The target is antibiotic biosynthesis monooxygenase from Sphingopyxis.

Target sequence: MILITGHVILTPEHRERMIALGAEHSARSRGEPGCLAHHCHIDAVPRQARDGSAYECLTFVEEWESVDAVRAHFALPAARAFVADMRALSPQPPAIRIYAAEDMTAKLMG

Starting binder sequence: MLTPEEKKAKIAVLREIVSDLEVYVPKATPEDRRHYAEVLIRFVKTEGLDPNDPDIKAEREFIKELQ

Predicted structure:
């Protein structure tokens, strides 16, 4: 199982457009082969920059069956377009981490 | 031209986008709503759905409310 976590910084100018694009991206992703979960939400608490100003993030949490599912996802034209949109609309590229992960729920909670 | 199976899958995605956006709509300004509508309208067009399709009537009405 592959876990992906990430976020992208929102700006006031593009906030609503980015929210809607994120909702579209997440909805498309949930229908892809090997997608176990895909969530895109605004953080409940705005972050504070070093200059004291507040900013918001969209946070992504994704679960995929395999490396192959993730590779297929990243290769899709719609997914590539979404990443390009986030890079164009956010002051920073999306920040992501990708993990090979094991679901330990039964072992640790059972 | 979409096959019946392709059309069904794309309508399911459209419904999910609407569902995800509904949480933001109660506090949305008119300008906010226009941005949501733009993404939904573009999705319908680019995926080859008929904007007048009876199968997306609820989604079409949601888009109208946003404008």
């Amino acid at each position: 199982m592959i876990l992906i976590t990430g976020h992208v910084i929102l700006t006031p100018e593009h906030r609503e457009r980015m929210i809607a694009l994120g909702a579209e991206h997440s909805a498309r992703s949930r229908g892809e082969p090997g997608c176990l979960a895909h969530h895109c939400h605004i953080d409940a608490v705005p972050r504070q920059a070093r200059d004291g100003s507040a900013y918001e993030c969209l946070t992504f949490v994704e679960e995929w069956e395999s490396v192959d599912a993730v590779r297929a996802h990243f290769a899709l034209p719609a997914a590539r377009a979404f990443v390009a949109d986030m890079r164009a609309l956010s002051p920073q590229p999306p920040a992501i981490r990708i993990y090979a992960a094991e679901d330990m729920t039964a072992k640790l909670m059972g | 031209m979409l096959t019946p199976e392709e059309k069904k899958a794309k309508i399911a995605v459209l419904r999910e986008i609407v569902s995800d956006l509904e949480v933001y709509v109660p506090k949305a300004t008119p300008e906010d709503r226009r941005h949501y509508a733009e993404v939904l309208i573009r999705f319908v067009k680019t995926e080859g759905l008929d904007p007048n399709d009876p199968d997306i009537k609820a989604e079409r009405e949601f888009i109208k409310e946003l404008q």

All structures and binding effects described here are computed predictions, not laboratory measurements.

## Design 1

Binder A9, in helix 1, and I56, in a loop, make no steady target contact. Does the A9K/I56V variant hold the target more tightly?

Seemingly yes; its predicted grip improves, and it becomes the parent sequence. Neither new residue makes steady contact. Elsewhere, binder Y24 gains a hydrogen bond to the backbone of target I42, and binder H35 leaves target R17, so any benefit is probably indirect.

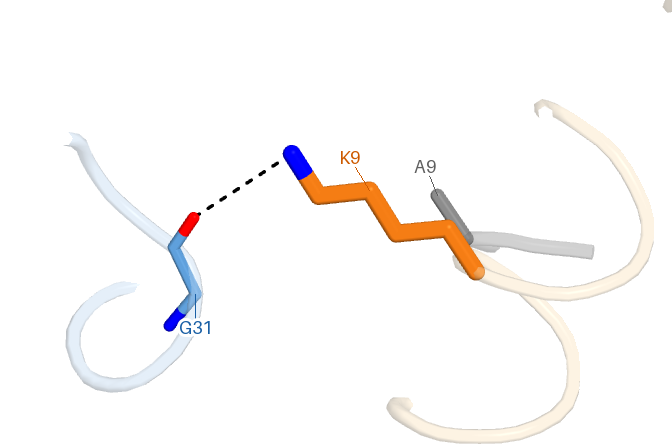
A9K near target G31, with the old side chain gray, the new one orange and the target blue. These views use one predicted model apiece and draw its polar contacts as dashes; the text goes by what most predictions agree on, which may be fewer bonds.

## Design 2

Binder Y24, in helix 1, touches target I19 and I42 besides making that hydrogen bond, while binder I41 and K57 lack steady contacts. Is Y24H/I41L/K57E likely to hurt the interaction?

Yes, it is predicted to hurt badly. Binder H24 keeps only target I19, and binder H35 loses target E16. These losses may contribute, but no single substitution can be blamed.

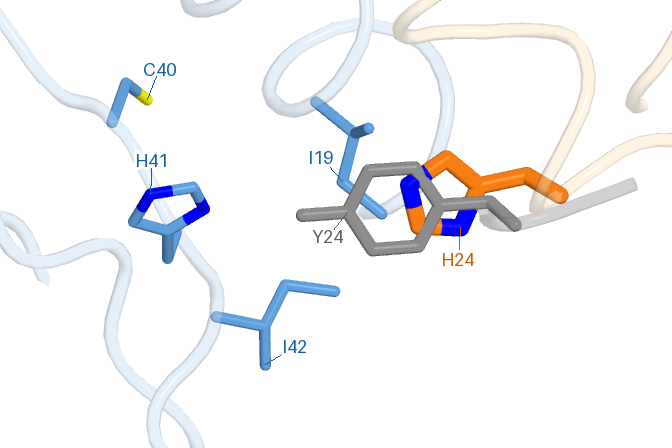
Y24H beside target I19, C40, H41 and I42.

## Design 3

Binder E16 and E47 form salt bridges with target R30 and R28 respectively, while binder D32 lies against the like-charged target E16. Does E16N/D32F/E47D bring stronger binding than the parent sequence?

No, predicted binding weakens greatly, and the binder cannot be placed reliably. Removing one charge and shortening another acidic side chain may undermine both bridges.

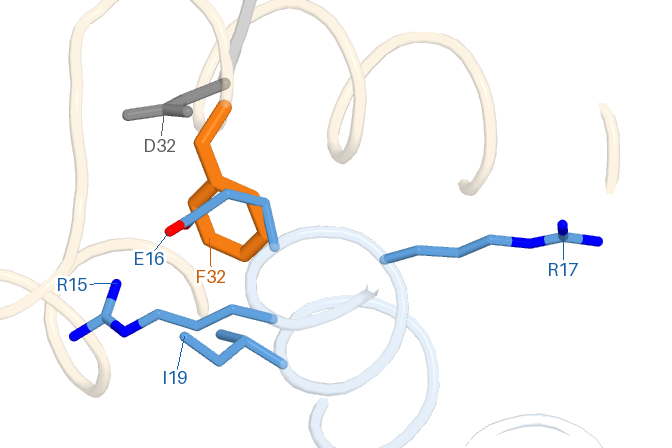
D32F overlaid on the parent pose, near target R15, E16, R17 and I19.

## Design 4

In helix 2, binder R42 only grazes target L21, E24 and D85, while binder E47 pairs with target R28. Does R42Q/E47A tighten the grip?

Seemingly not; the modelled grip loosens sharply, with no dependable bound arrangement. Alanine cannot form a salt bridge, a plausible cause, though losing the arginine may also matter.

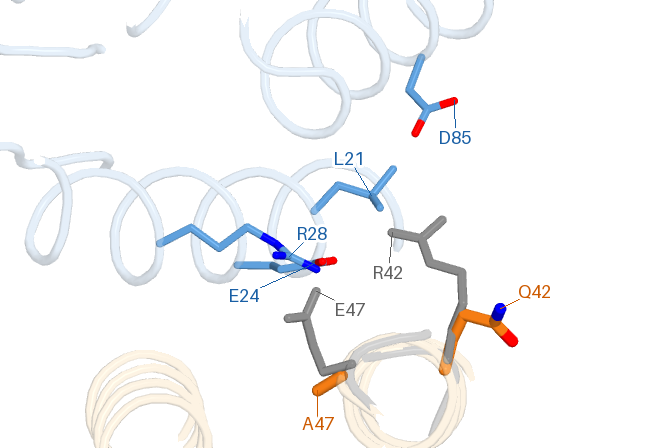
R42Q/E47A overlaid on the parent pose, near target L21, E24, R28 and D85.

## Design 5

Binder H35, in helix 2, rests against target E16, and binder K57, in helix 3, has no steady target partner. Would H35I/K57E harm the interaction?

No, it is predicted to help, and this becomes the parent sequence. Binder I35 touches both target E16 and R17, and binder E38 gains a salt bridge to that arginine, although binder L21 loses target I19. Isoleucine may suit the nonpolar stems of the two charged side chains. Binder E57 makes no steady contact, but its contribution cannot be separated out.

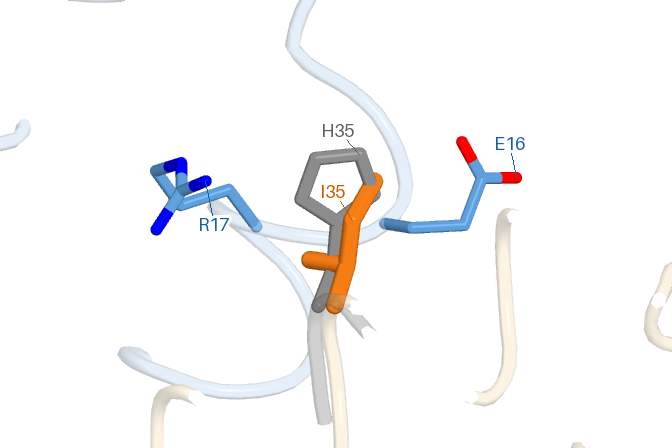
H35I beside target E16 and R17.

## Design 6

Binder D20 pairs with target R30, binder D32 meets target E16, and binder F43 lies across target E24 and R28. Does D20F/D32Y/F43D strengthen binding?

No, computed binding is far weaker, and no trustworthy pose emerges. Likely costs are the lost salt bridge and an acid replacing a ring beside negatively charged target E24.

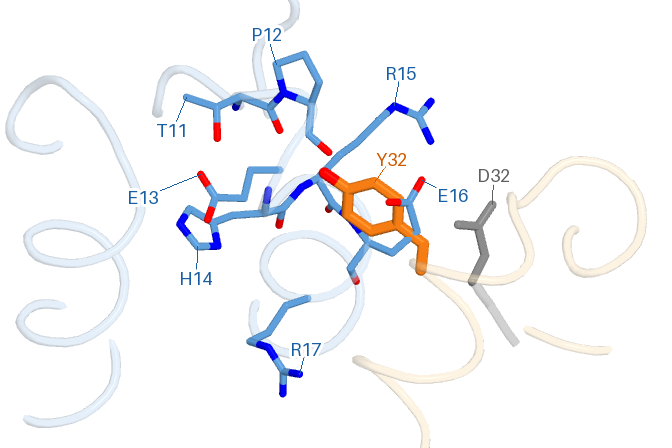
D32Y overlaid on the parent pose, near target residues T11 through R17.

## Design 7

Binder E16 bridges to target R30, and binder E38 to target R17. Does the E16H/E38R variant hold on more firmly?

Apparently not; its predicted hold is much looser and its position uncertain. Histidine is mostly neutral, and arginine should repel target R17, so both bridges probably fail.

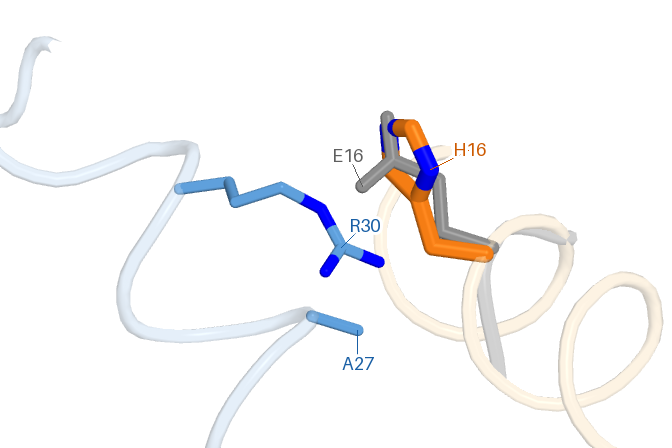
E16H overlaid on the parent pose, near target A27 and R30.

## Design 8

Binder Y24 touches target I19 and I42, while binder T46 (helix 2) and E65 (helix 3) lack steady contacts. Is Y24H/T46E/E65K likely to damage the interaction?

No, it is expected to help, and all three substitutions enter the parent sequence. Binder H24 touches only target I19, and the other two gain no partners, so the contacts do not explain the improvement. Y24H also appears in the much poorer design 2, suggesting that the accompanying sequence matters.

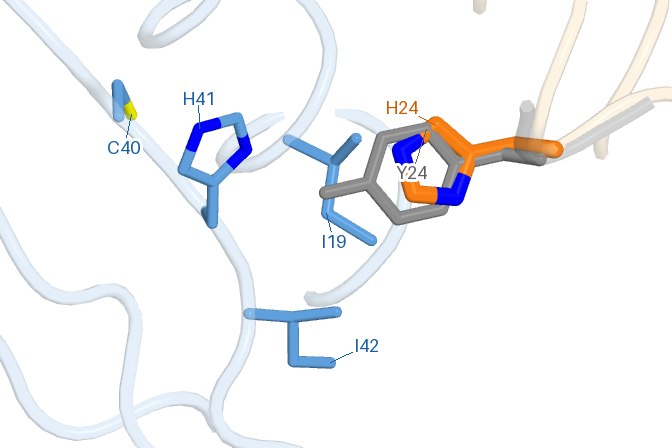
Y24H with target I19, C40, H41 and I42.

## Design 9

In helix 2, binder Y36 leans on target E16, and binder F43 on target E24 and R28. Does Y36T/F43L bind more strongly than the new parent sequence?

No, predicted binding drops steeply, leaving no reliable placement. The smaller side chains probably cannot cover the surface that the two rings do.

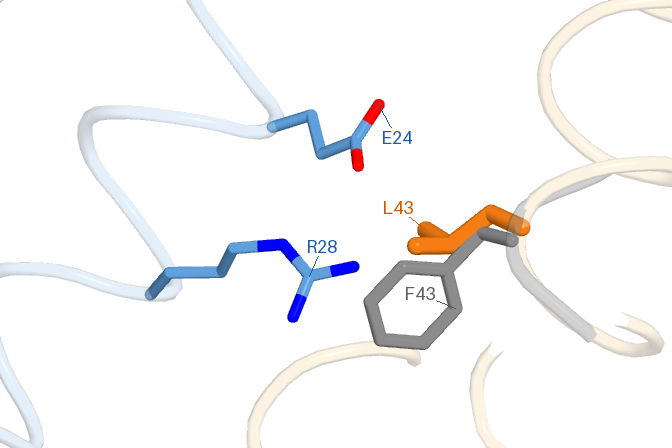
F43L overlaid on the parent pose, near target E24 and R28.

## Design 10

Binder I17, in helix 1, sits on target A23 and E24, and binder D32 is close to the acidic target E16. Does I17H/D32K give a tighter grip?

Seemingly not; the computed grip is far looser. Yet binder H17 keeps those contacts and hydrogen-bonds to the backbone of target A20 and E24, binder K32 bridges to target E16, and binder H24 reaches target I42. The contacts do not explain the loss, though burying a polar ring may cost more than the new bonds repay.

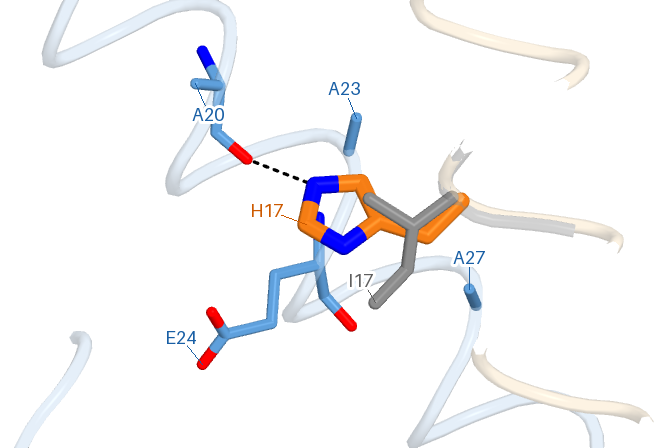
I17H among target A20, A23, E24 and A27.

## Design 11

Binder H24 touches target I19, and binder I35 touches target E16 and R17. Would H24E/I35E hurt the interaction?

Yes, the predicted harm is large. Binder E24 only brushes target R15, I19 and I42. Binder E35 keeps its neighbours and bridges to target R17, but binder R42 now lies near that same positive charge. Poorer packing at binder position 24 and like-charge repulsion may outweigh the new bridge.

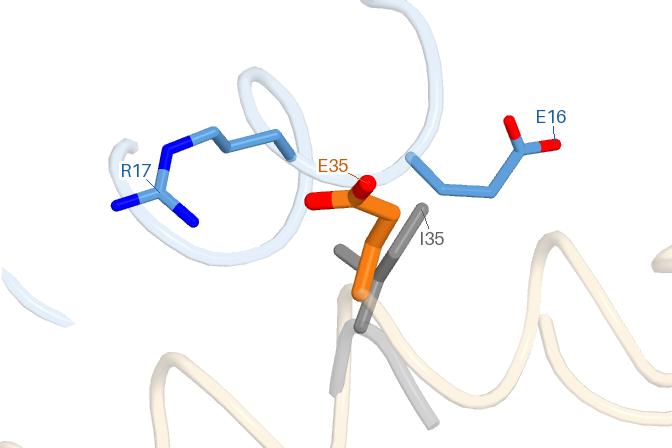
I35E beside target E16 and R17.

## Design 12

Binder I17 covers target A23 and E24, binder I35 covers target E16 and R17, and binder F43 covers target E24 and R28. Does I17R/I35E/F43Y produce stronger binding?

No, modelled binding is much weaker, and the complex is left uncertain. All three substitutions add polarity where nonpolar groups meet the target, which may make shedding water too costly.

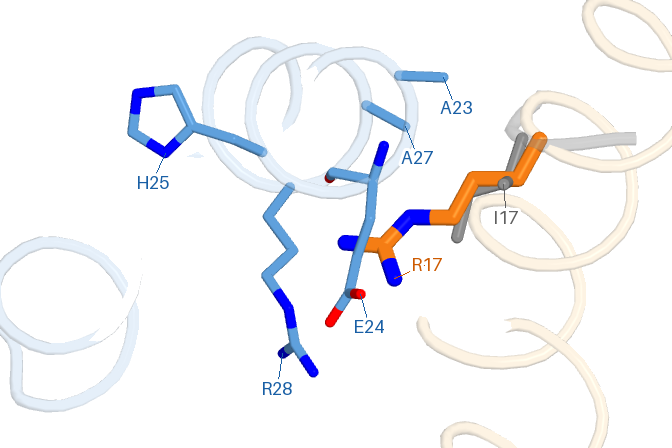
I17R overlaid on the parent pose, near target A23, E24, A27 and R28.

## Design 13

Binder E38 pairs with target R17, and in this parent sequence binder R42 pairs with target E24. Does the E38L/R42I variant cling more tightly?

Seemingly not; its predicted hold slackens greatly, with no convincing pose. Nonpolar replacements cannot sustain either salt bridge, which probably leaves helix 2 poorly anchored.

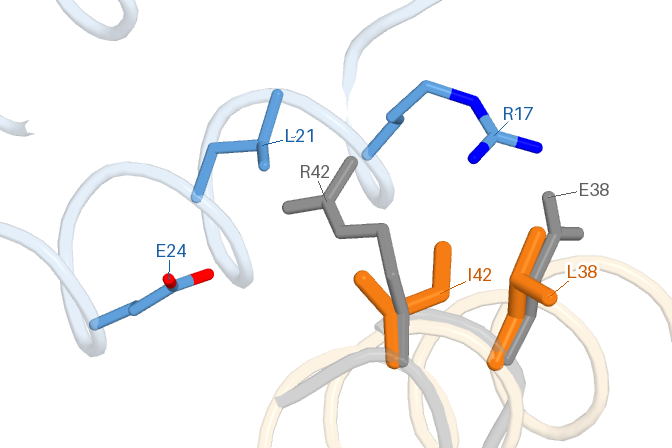
E38L/R42I overlaid on the parent pose, near target R17, L21 and E24.

## Design 14

Binder Y36 contacts target E16, while binder F43 contacts target E24 and R28. Is Y36A/F43Y likely to impair the interaction?

Yes, severely, according to the prediction, which gives no secure placement. Alanine removes a whole ring, and the hydroxyl added at binder position 43 may fit poorly. Either could be responsible.

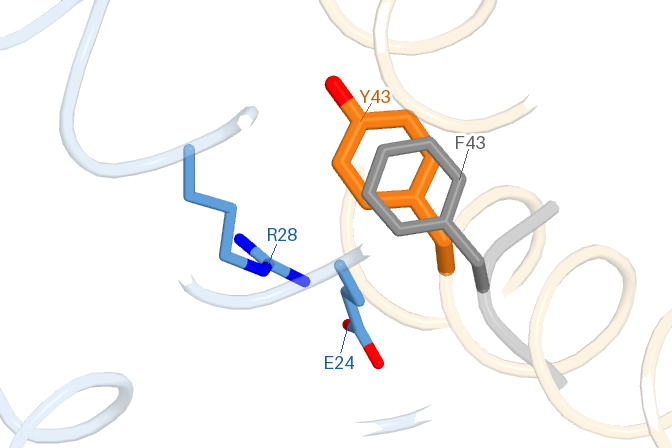
F43Y beside target E24 and R28.

## Design 15

Binder I35 rests on target E16 and R17, and binder E38 bridges to the latter. Does I35V/E38M improve on the binding of the parent sequence?

No, predicted binding falls markedly. Binder V35 retains both neighbours, whereas M38 has no lasting target contact. The missing salt bridge is the likelier cause, although valine also offers less surface.

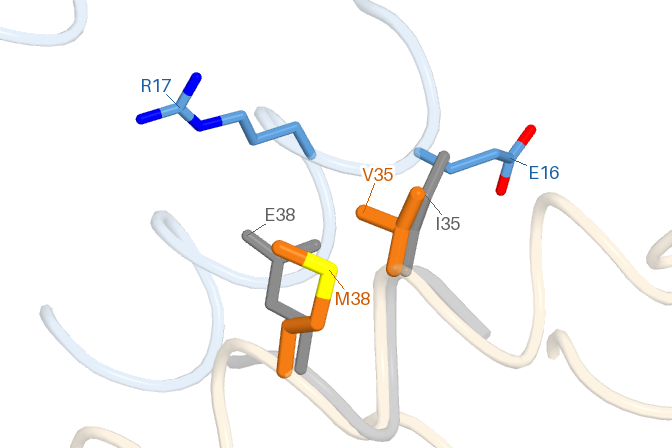
I35V/E38M beside target E16 and R17.

## Design 16

Binder E16 pairs with target R30. Binder I35 and Y36 both touch target E16, with I35 also reaching target R17. Does E16S/I35H/Y36L firm up the grip?

Apparently not; the modelled grip is far weaker, and the binder finds no clear position. Losing a charge pair while altering two packing residues plausibly loosens both contacting helices.

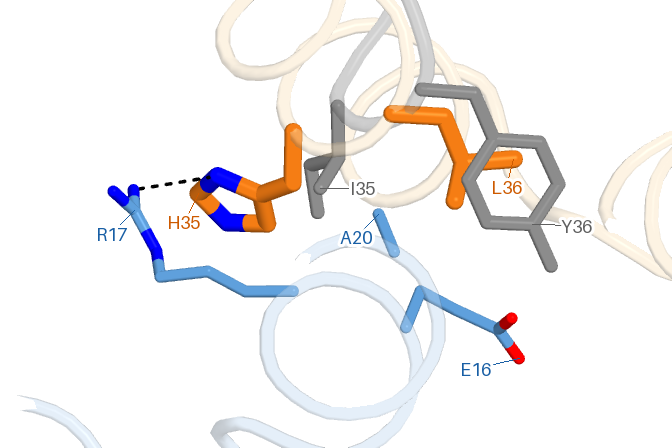
I35H/Y36L near target E16, R17 and A20.

## Design 17

Binder R42 bridges to target E24, while binder E47 both bridges to and lies along target R28. Would R42E/E47D harm the interaction?

Yes, it is expected to do considerable harm. Binder E42 has no steady contact, perhaps because target E24 repels it. The shorter binder D47 keeps its salt bridge but loses the packing, so reach may count as well as charge.

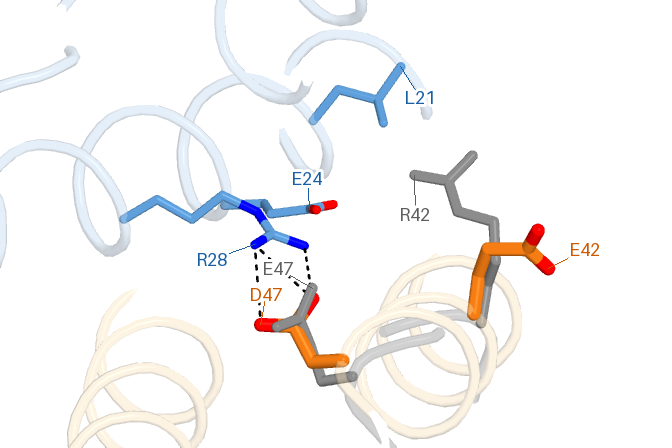
R42E/E47D near target L21, E24 and R28.

## Design 18

Binder L21, in helix 1, covers target A20 and A23, and binder Y36 meets target E16. Does L21I/Y36N lead to stronger binding?

No, computed binding weakens substantially. Binder I21 keeps only target A20, while binder N36 still touches target E16 and adds a hydrogen bond to it. Binder H24 and V25 gain contacts, but binder V13 loses target R28. Helix 1 may sit less snugly over the alanines, and the lost ring may add to the cost.

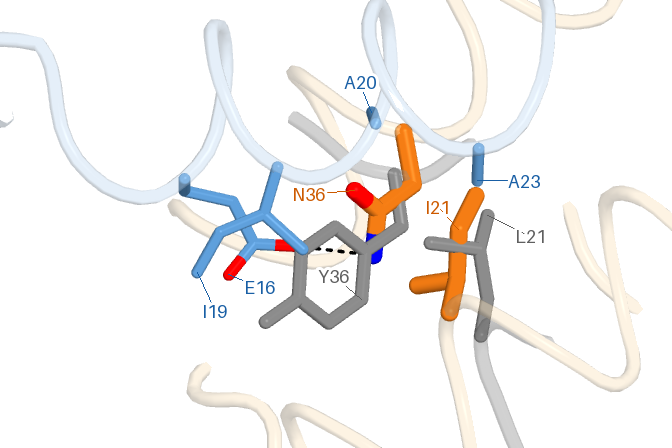
L21I/Y36N near target E16, I19, A20 and A23.

## Design 19

Binder I35 lies against target E16 and R17, and binder E38 pairs with that arginine. Does the I35E/E38W variant hold the target more tightly?

Seemingly not; its predicted grip loosens greatly, and no credible pose results. Tryptophan cannot supply the salt bridge, and the new glutamate may be repelled by target E16.

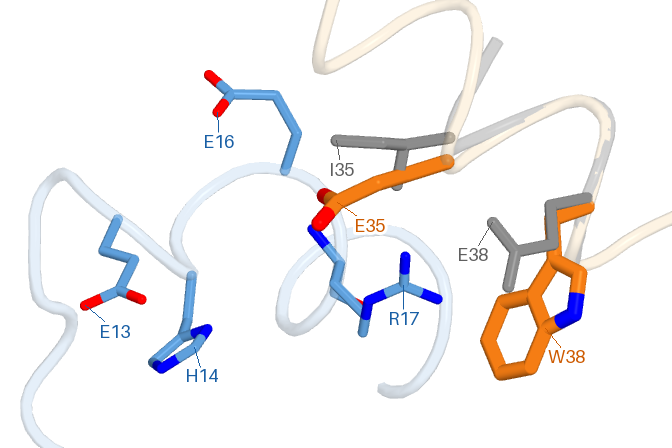
I35E/E38W overlaid on the parent pose, near target E13, H14, E16 and R17.

## What the predictions favor

The best overall is design 8, carrying A9K/Y24H/H35I/T46E/I56V/K57E/E65K. It is predicted to bind far better than the starting sequence, with a confidently modelled interface.

Final binder sequence: MLTPEEKKKKIAVLREIVSDLEVHVPKATPEDRRIYAEVLIRFVKEEGLDPNDPDVEAEREFIKKLQ

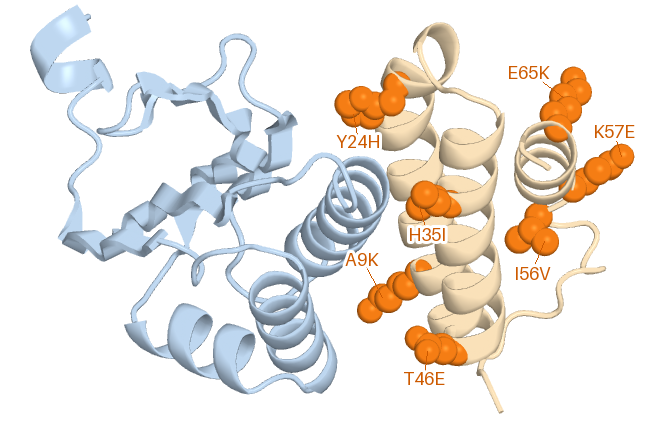
The final complex, with the target pale blue, the binder pale orange and side chains that differ from the start as orange spheres.

Every design changes several residues, so preferences at single positions are inferences. The predictions favor a largely nonpolar face on binder helices 1 and 2. Binder V13, I17, L21, V39 and F43 cover the target helix from A20 to R28, whose small alanines allow close approach. Beside them, isoleucine at binder position 35 lies on target E16 and R17, and tyrosine at 36 on target E16. Binder position 24 can meet target I19 with either tyrosine or histidine.

Around this face, the predictions favor complementary charges: binder E16 and D20 for target R30, binder E38 for target R17, binder E47 for target R28, and binder R42 for target E24.

They disfavor removing or reversing those charges, shrinking the rings at binder positions 36 and 43, and placing polar side chains at 17 or glutamate at 35. Designs that gain a hydrogen bond or salt bridge while giving up these packing residues are all predicted to bind much more weakly.